The target was a bacterial DUF493 domain-containing protein, modelled with the sequence: MYQNKRTKDFYSRFLENLKFSQSWPGPYMFKFILKGNDIQTNRLKLLFLDMNPVFSIKKSSNNRFLSLSIKVTMNSPEEVITIYKQVSKFKGVITL

The starting binder was a nanobody (VHH) with the sequence: EVQLVESGGGLVQPGRSLTLSCAASGFTVSGKVVGWYRQAPGKQRELVAAIVNDFTGYADSVKGRFTISRDNAKNSIYLQMNSLRPEDTALYYCAAFLLGGDEERMYWGQGTQVTVSS

Computed backbone of the complex, before any changes:
Amino acid sequence: MYQNKRTKDFYSRFLENLKFSQSWPGPYMFKFILKGNDIQTNRLKLLFLDMNPVFSIKKSSNNRFLSLSIKVTMNSPEEVITIYKQVSKFKGVITL
Amino acid sequence: EVQLVESGGGLVQPGRSLTLSCAASGFTVSGKVVGWYRQAPGKQRELVAAIVNDFTGYADSVKGRFTISRDNAKNSIYLQMNSLRPEDTALYYCAAFLLGGDEERMYWGQGTQVTVSS
Repeated sequence: MYQNKRTKDFYSRFLENLKFSQSWPGPYMFKFILKGNDIQTNRLKLLFLDMNPVFSIKKSSNNRFLSLSIKVTMNSPEEVITIYKQVSKFKGVITL
Repeated sequence: EVQLVESGGGLVQPGRSLTLSCAASGFTVSGKVVGWYRQAPGKQRELVAAIVNDFTGYADSVKGRFTISRDNAKNSIYLQMNSLRPEDTALYYCAAFLLGGDEERMYWGQGTQVTVSS
């Protein structure tokens, strides 16, 4: 049986760091690494469509990975955490 | 030149249906993130529905009532709106995310008005 406490402790510390690192609402950039998977890239984009996003995609030199950068204005650090929790359920996505 | 041209808006009674169409030119809709947004008077533009490949997404307020679809042969996207309510009254925009320089940006149509009133 997994202890859910380690995951809750991570997000709680991350939330506190976000609160003190900048003002909110404010600009935030999500960055994800994917194994050349257009399907997952497009699924990630859907999560942000209502946030006036700007997407930037870069591929690795061997085309095995791609980096998706998403610039948005986030209303609160809690919303940032919510996005990370949603993305953590995606297979093959590395959060930076 | 990229163009998105909406049609099919109008005045309808609550509970009725409308189908919106968006004809795209200057790019192919296949493989692109495309969708519908709406803006009611005095409100911010909001996502209604989006489609990319086999994935769709809907605003909670329209789930079960609205259906987005794409016809790659006609290079068009559609929004079937059933069980319309007065709160669905808005200017409806077709939109696509397209590459501009190093970034993908949203391109908009001119919009088509939908008015739901008794």

The site combined a helical stretch of the target, including I39, N42, R43, K45, L46 and L49, with a loop bearing D50 and P53 and the strand residues V54, F55, S56 and K71. In the starting design, binder V33 (CDR1), V52 and F55 (both CDR2) lay against the helix, while framework residues Y37 and L47 met target L49 and D50, respectively. From CDR3, F97, E103 and E104 mainly engaged the strands.

Residues were numbered sequentially along each chain, without an antibody numbering scheme. All structures and binding effects described here were predicted by a model, and none was measured experimentally. Each variant was compared with the parent sequence, meaning the best design at that point.

The first mutation, E104→D in CDR3, was predicted to be strongly deleterious. The glutamate had formed a salt bridge with target K45, packed against target F55 and shared a main-chain hydrogen bond with it. The variant could not be placed reliably on the target. Because aspartate keeps the charge but is one methylene shorter, the result suggested that reach mattered here.

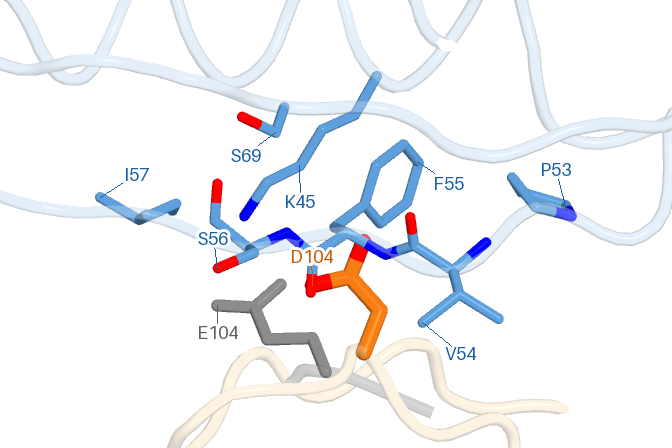
Binder E104→D laid onto the parent pose, with the old side chain in gray, the new one in orange and target residues, including K45 and F55, in blue. These views use one predicted model apiece and draw its polar contacts as dashes; a bond that most other predictions lack is treated as absent in the text.

E104→L produced a large predicted loss, and again no dependable binding arrangement emerged. Leucine offers a hydrophobic surface but has no polar group to pair with the amine of target K45, which may have contributed.

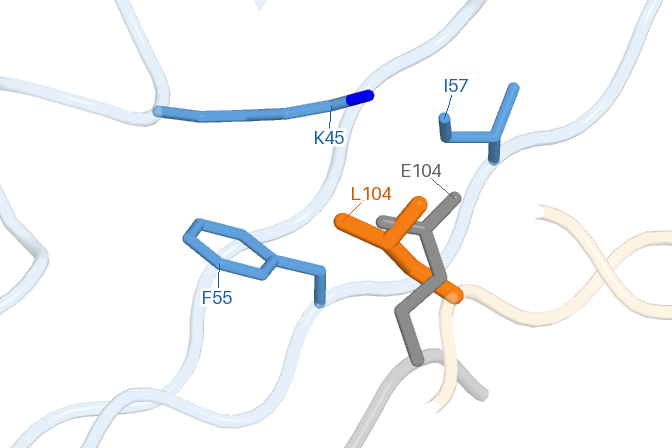
Binder E104→L beside target K45, F55 and I57.

In CDR1, V33→M was predicted to be neutral and was not retained. Valine had rested on target K45 and L49, and the longer methionine extended this packing to L46. Binder V52 simultaneously lost its contact with L46, so the mutation appeared to redistribute packing along the helix without improving it.

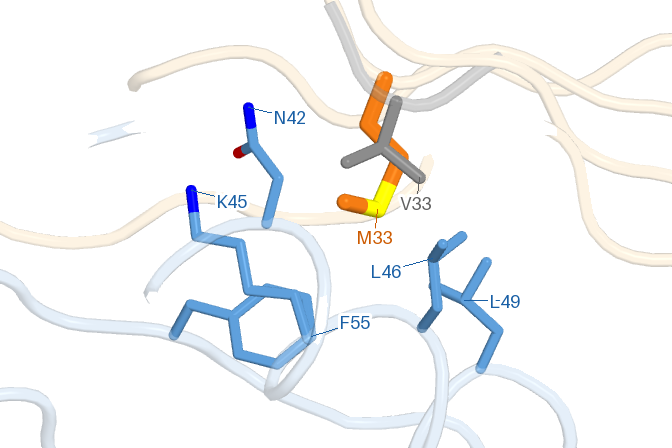
Binder V33→M with target K45, L46, L49 and their neighbours.

The CDR2 variant F55→L was a far better predicted binder and became the parent sequence. The binder's phenylalanine had lain against target I39 and R43, whereas leucine settled against N42. A smaller aliphatic side chain may have fitted this end of the helix more easily than a rigid ring, although the contacts alone did not explain the size of the gain.

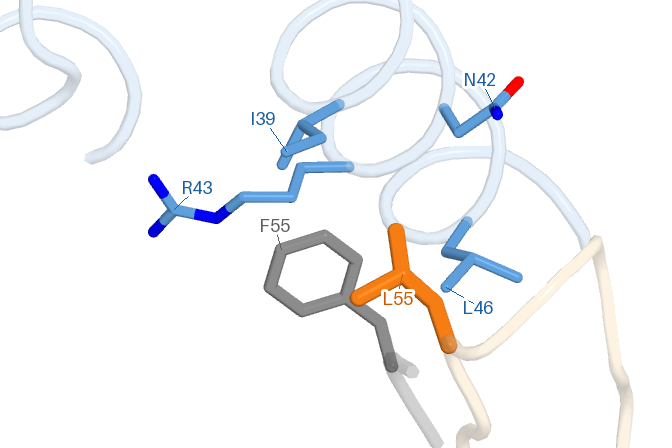
Binder F55→L near target I39, N42, R43 and L46.

E103→R in CDR3 made the nanobody much less likely to bind, by the model. Arginine kept the packing on target V54 but gave up the salt bridge to K71. A backbone hydrogen bond from binder D102 to target S56 also disappeared, as did the contact of binder R105 with V54. Placing a positive charge near K71 plausibly caused repulsion that unsettled the surrounding loop.

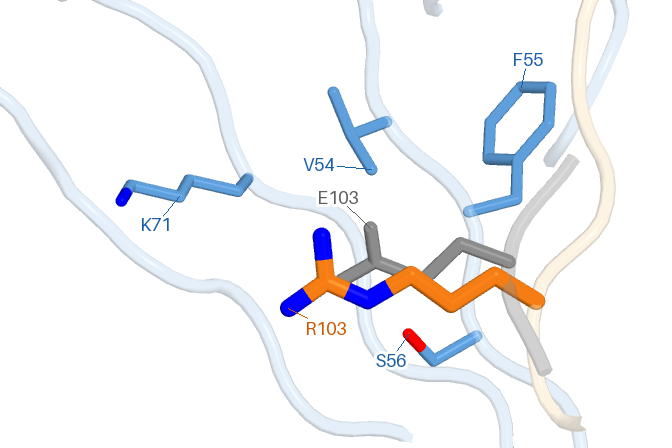
Binder E103→R with target V54, F55, S56 and K71.

The V33→Y variant was a far poorer predicted binder. In place of valine's compact packing on target K45 and L49, the model gave no trustworthy arrangement of the complex. Since flexible methionine had been tolerated, the broad, rigid tyrosine ring was probably difficult to accommodate against the helix.

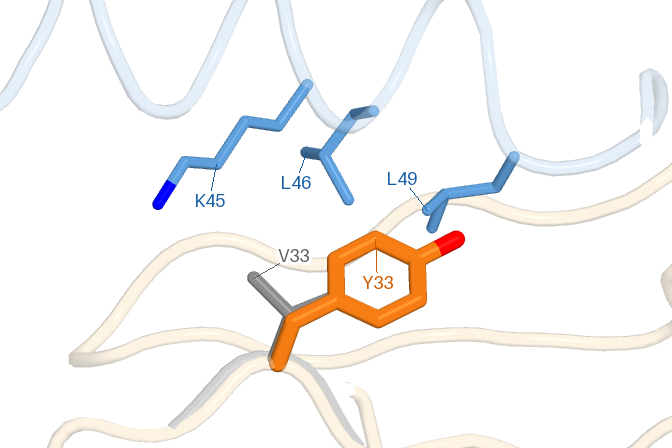
Binder V33→Y superimposed on the parent pose, with target K45, L46 and L49.

E104→D was then made in the parent sequence carrying L55, where it caused a large predicted loss. The glutamate's interactions with target K45 and F55 once more gave way to an uncertain placement. The improvement in CDR2 evidently did not compensate for shortening this side chain.

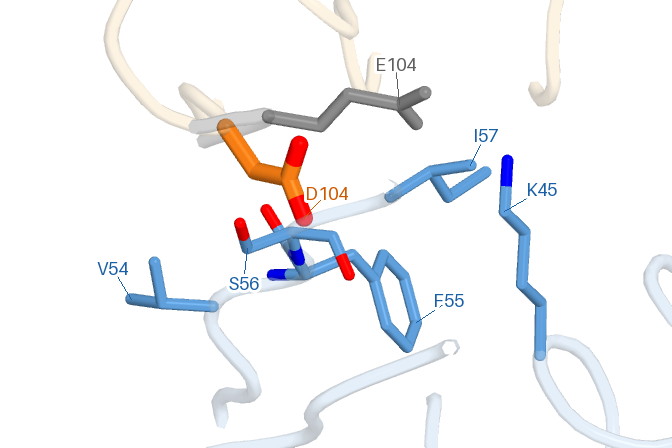
Binder E104→D overlaid on the parent pose, near target K45 and V54 to I57.

The CDR2 mutation T56→I left predicted binding essentially unchanged. Threonine and isoleucine each only grazed target L46, so exchanging a hydroxyl for more hydrocarbon presumably buried little additional surface. Threonine was kept.

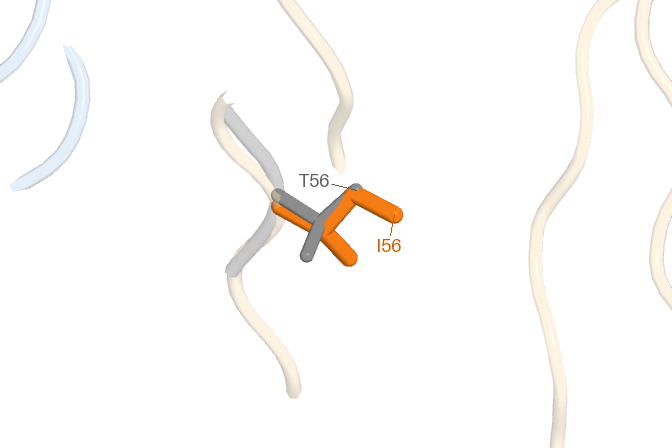
Binder T56→I, with no target residue close enough to be drawn.

Nearby, V52→A was predicted to be strongly deleterious. Valine had packed against target N42 and L46, about one helical turn apart, and the alanine variant could not be positioned with confidence. The branched side chain may have filled a space against the helix that a lone methyl group left open.

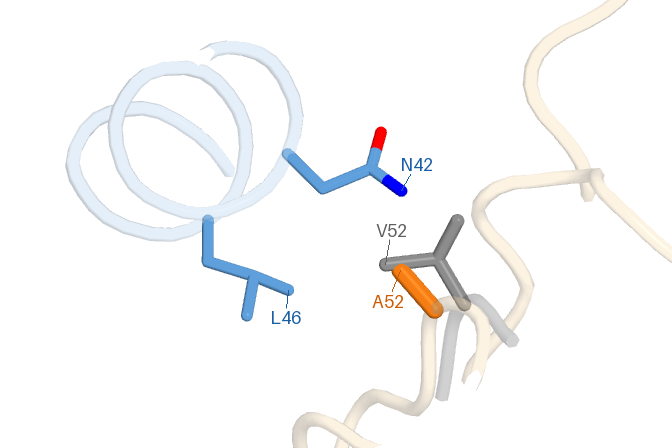
Binder V52→A beside target N42 and L46.

F97→V in CDR3 gave a predicted gain and was carried forward alongside L55. Phenylalanine had touched target L49, P53 and F55, of which valine retained only F55, and the backbone hydrogen bond from binder D102 to target S56 was lost. These contacts did not account for the improvement. Relief of crowding where the target's helix, loop and strand met was one possible explanation.

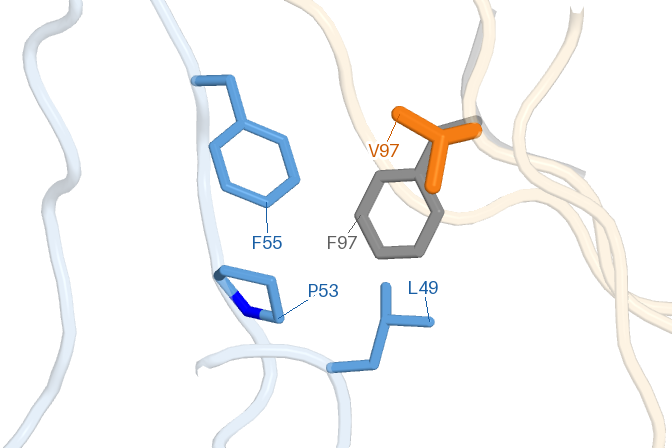
Binder F97→V with target L49, P53 and F55.

On this new parent sequence, V33→I was predicted to be neutral, and valine stayed. Isoleucine packed on target K45 and L49 just as valine had. The position seemed to accept a somewhat larger aliphatic side chain without rewarding it.

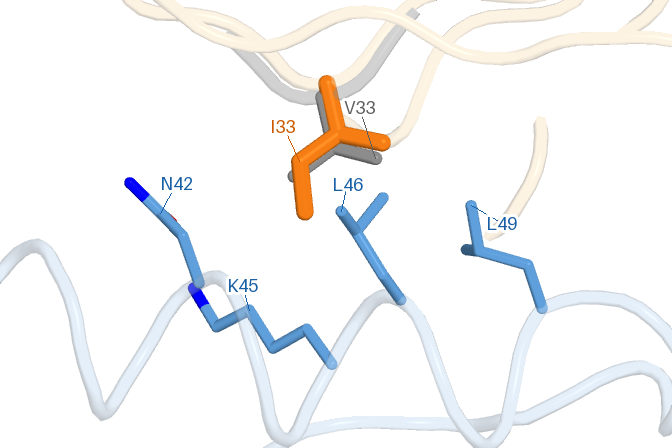
Binder V33→I near target N42, K45, L46 and L49.

With binder L55 and V97 in place, E104→L yielded a much poorer predicted binder. This time its contacts could be examined: leucine preserved the main-chain hydrogen bond and packing with target F55 and also reached I57, but the salt bridge to K45 was gone. Binder E103 lost its contacts with target V54 and K71, and binder R105 likewise left V54. The added hydrophobic packing apparently could not offset the missing polar link and the wider disturbance of CDR3.

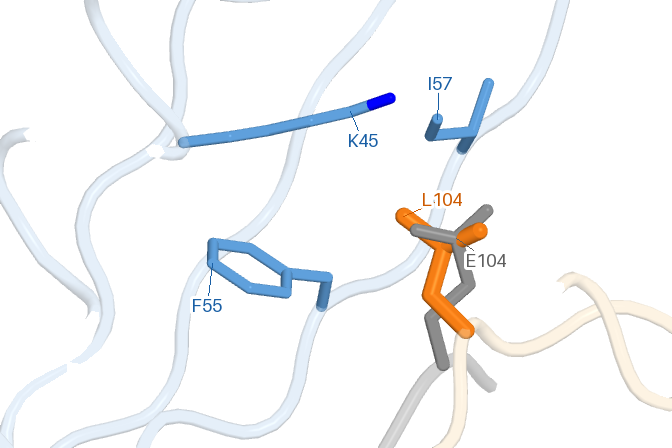
Binder E104→L with target K45, F55 and I57.

G57→R in CDR2 was predicted to be beneficial and joined L55 and V97 in the parent sequence. Glycine had made no consistent contact, whereas arginine hydrogen-bonded to the backbone of target L46 and L47 and formed a salt bridge with D50. A guanidinium group is well suited to carbonyl oxygens near the end of a helix and to an adjacent carboxylate. These interactions seemingly outweighed the loss of the backbone hydrogen bond and packing between the binder's own L47 and target D50.

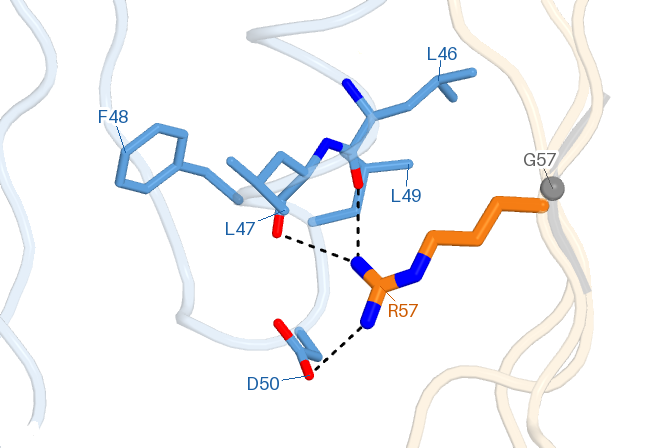
Binder G57→R alongside target residues L46 to D50.

For R105→Y in CDR3, the model predicted neither gain nor loss, so arginine remained. Both side chains packed on target V54, and binder L47 regained its packing on target D50. An aromatic ring and the aliphatic stem of arginine appeared to serve about equally well against the target valine.

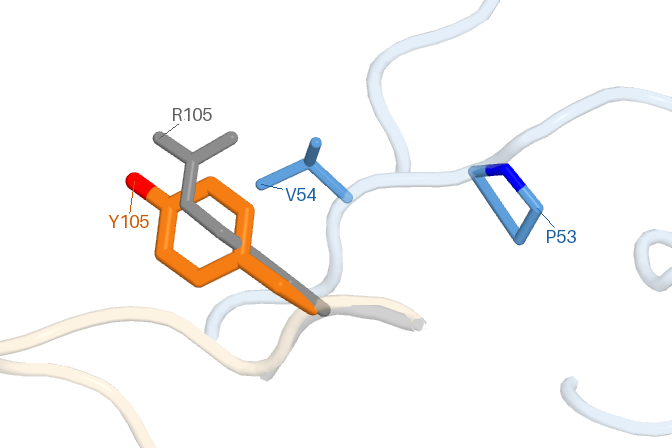
Binder R105→Y beside target P53 and V54.

The E104→F variant was less likely to bind, by the model. Like leucine, phenylalanine kept the main-chain hydrogen bond to target F55 and packed on F55 and I57 while forfeiting the salt bridge to K45. Binder R105 lost contact with target V54, but binder E103 kept its interactions. That may explain why the penalty was milder than for leucine, although the parent sequences also differed.

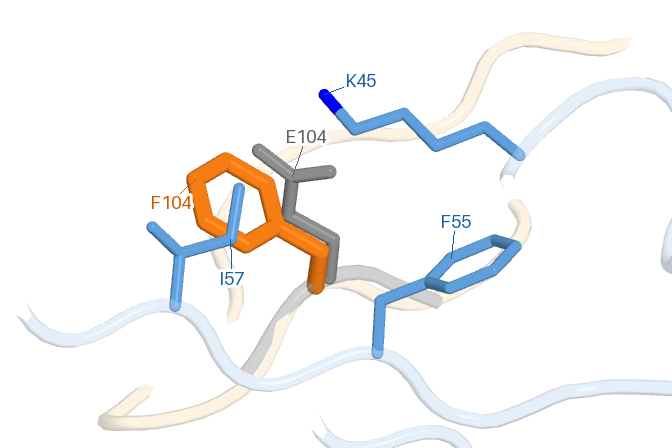
Binder E104→F near target K45, F55 and I57.

E103→W was predicted to be neutral and was not adopted. Tryptophan exchanged the salt bridge for broad packing across target V54, F55, S56, S69 and K71. Elsewhere, binder L47 gained packing on target D50 and binder R105 lost it on V54. The salt bridge thus seemed replaceable by enough surface contact, which supported the inference that arginine had been penalized for its positive charge.

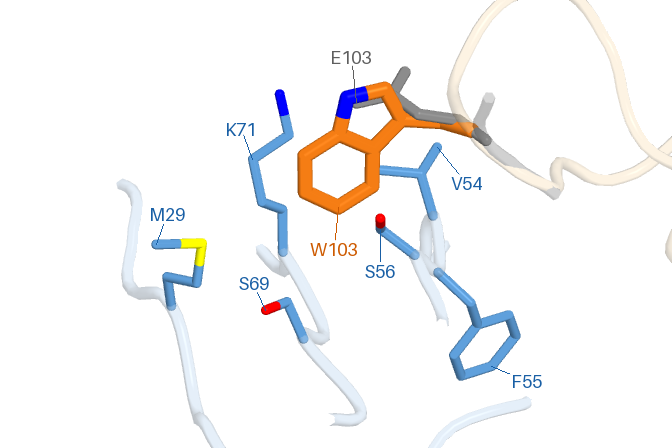
Binder E103→W with target M29, V54, F55, S56, S69 and K71.

When T56→I was repeated next to the newly introduced R57, it made no appreciable difference to predicted binding. Either residue still merely brushed target L46, consistent with a position at the margin of the interface.

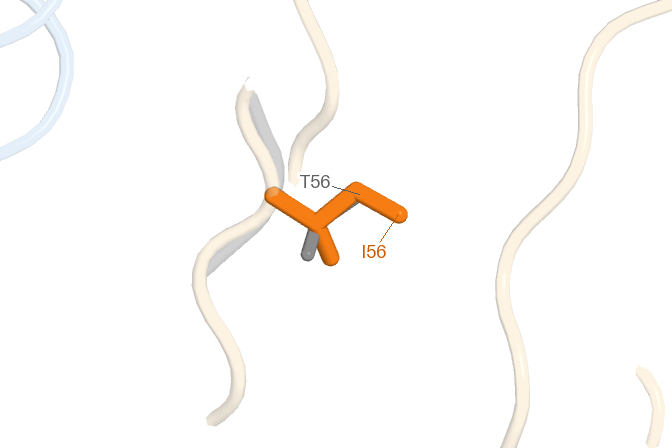
Binder T56→I, with no target residue within drawing distance.

The E104→Q variant was about as likely to bind as the parent sequence, by the model, and glutamate was retained. Glutamine replaced the salt bridge to target K45 with a hydrogen bond and preserved both the packing and the main-chain hydrogen bond with target F55. Glutamine has glutamate's length without its charge, and aspartate has the charge without the length. The comparison implied that a polar group able to reach K45 mattered more than a negative charge.

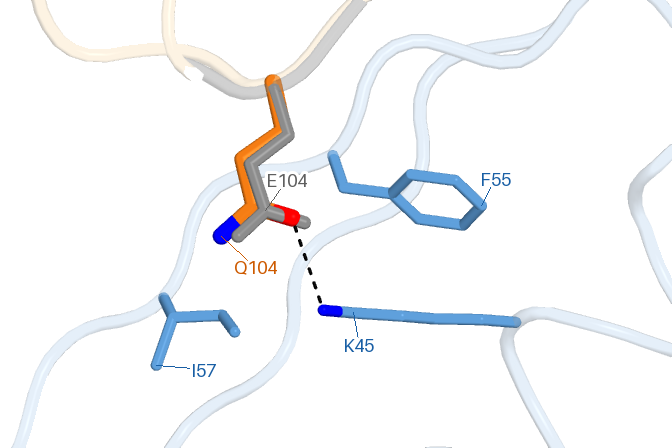
Binder E104→Q beside target K45, F55 and I57.

V52→Y in CDR2 resulted in a predicted loss. Tyrosine packed on target N42 and hydrogen-bonded to it, but lacked valine's contact with L46. Binder L55 lost its packing on N42, while binder V33 and Y37 gained packing on target N42 and L49, respectively. Together with the alanine result, this suggested that the position called for an intermediate size, sufficient to meet the helix without displacing its neighbours.

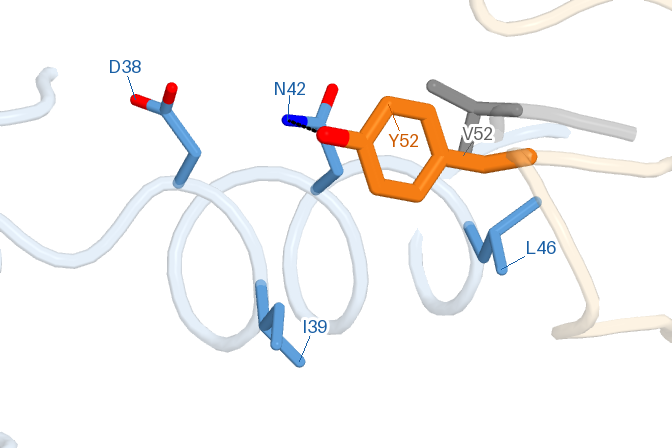
Binder V52→Y with target D38, I39, N42 and L46.

The best design overall combined F55→L, F97→V and G57→R. It was a far better predicted binder than the starting nanobody, and its interface was modelled with confidence. Its sequence was: EVQLVESGGGLVQPGRSLTLSCAASGFTVSGKVVGWYRQAPGKQRELVAAIVNDLTRYADSVKGRFTISRDNAKNSIYLQMNSLRPEDTALYYCAAVLLGGDEERMYWGQGTQVTVSS

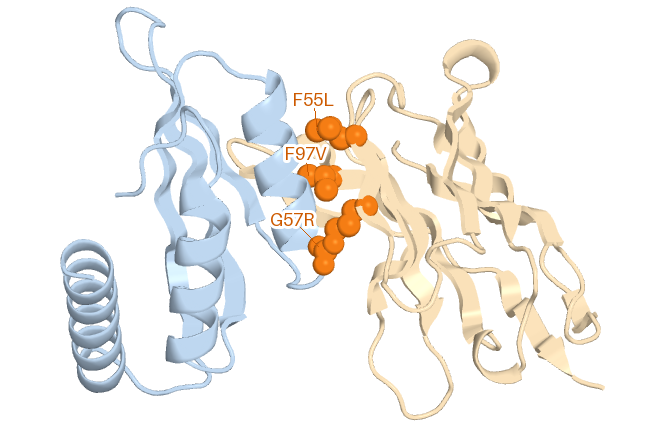
The whole final complex, with the target in pale blue, the binder in pale orange and the side chains of binder L55, R57 and V97 as orange spheres.

Taken together, the predictions favored modestly sized aliphatic side chains along the target helix: binder V33 against K45 and L49, V52 against N42 and L46, and L55 against N42 and, in the final complex, R43. Valine was also preferred to phenylalanine at binder position 97, facing target F55. At the end of the helix, the favored design used R57 to engage the target backbone and D50, while framework Y37 hydrogen-bonded to the backbone of target L49.

Along the strands, the predictions favored glutamate or glutamine at binder position 104, reaching target K45 while pairing its main chain with target F55. Binder position 103 accepted either glutamate paired with target K71 or a broadly packing tryptophan, and positions 56 and 105 tolerated the substitutions examined. The choices to avoid, by the model, were a shortened or nonpolar side chain at 104, arginine at 103, alanine at 52, and the aromatic residues examined at 33, 52, 55 and 97.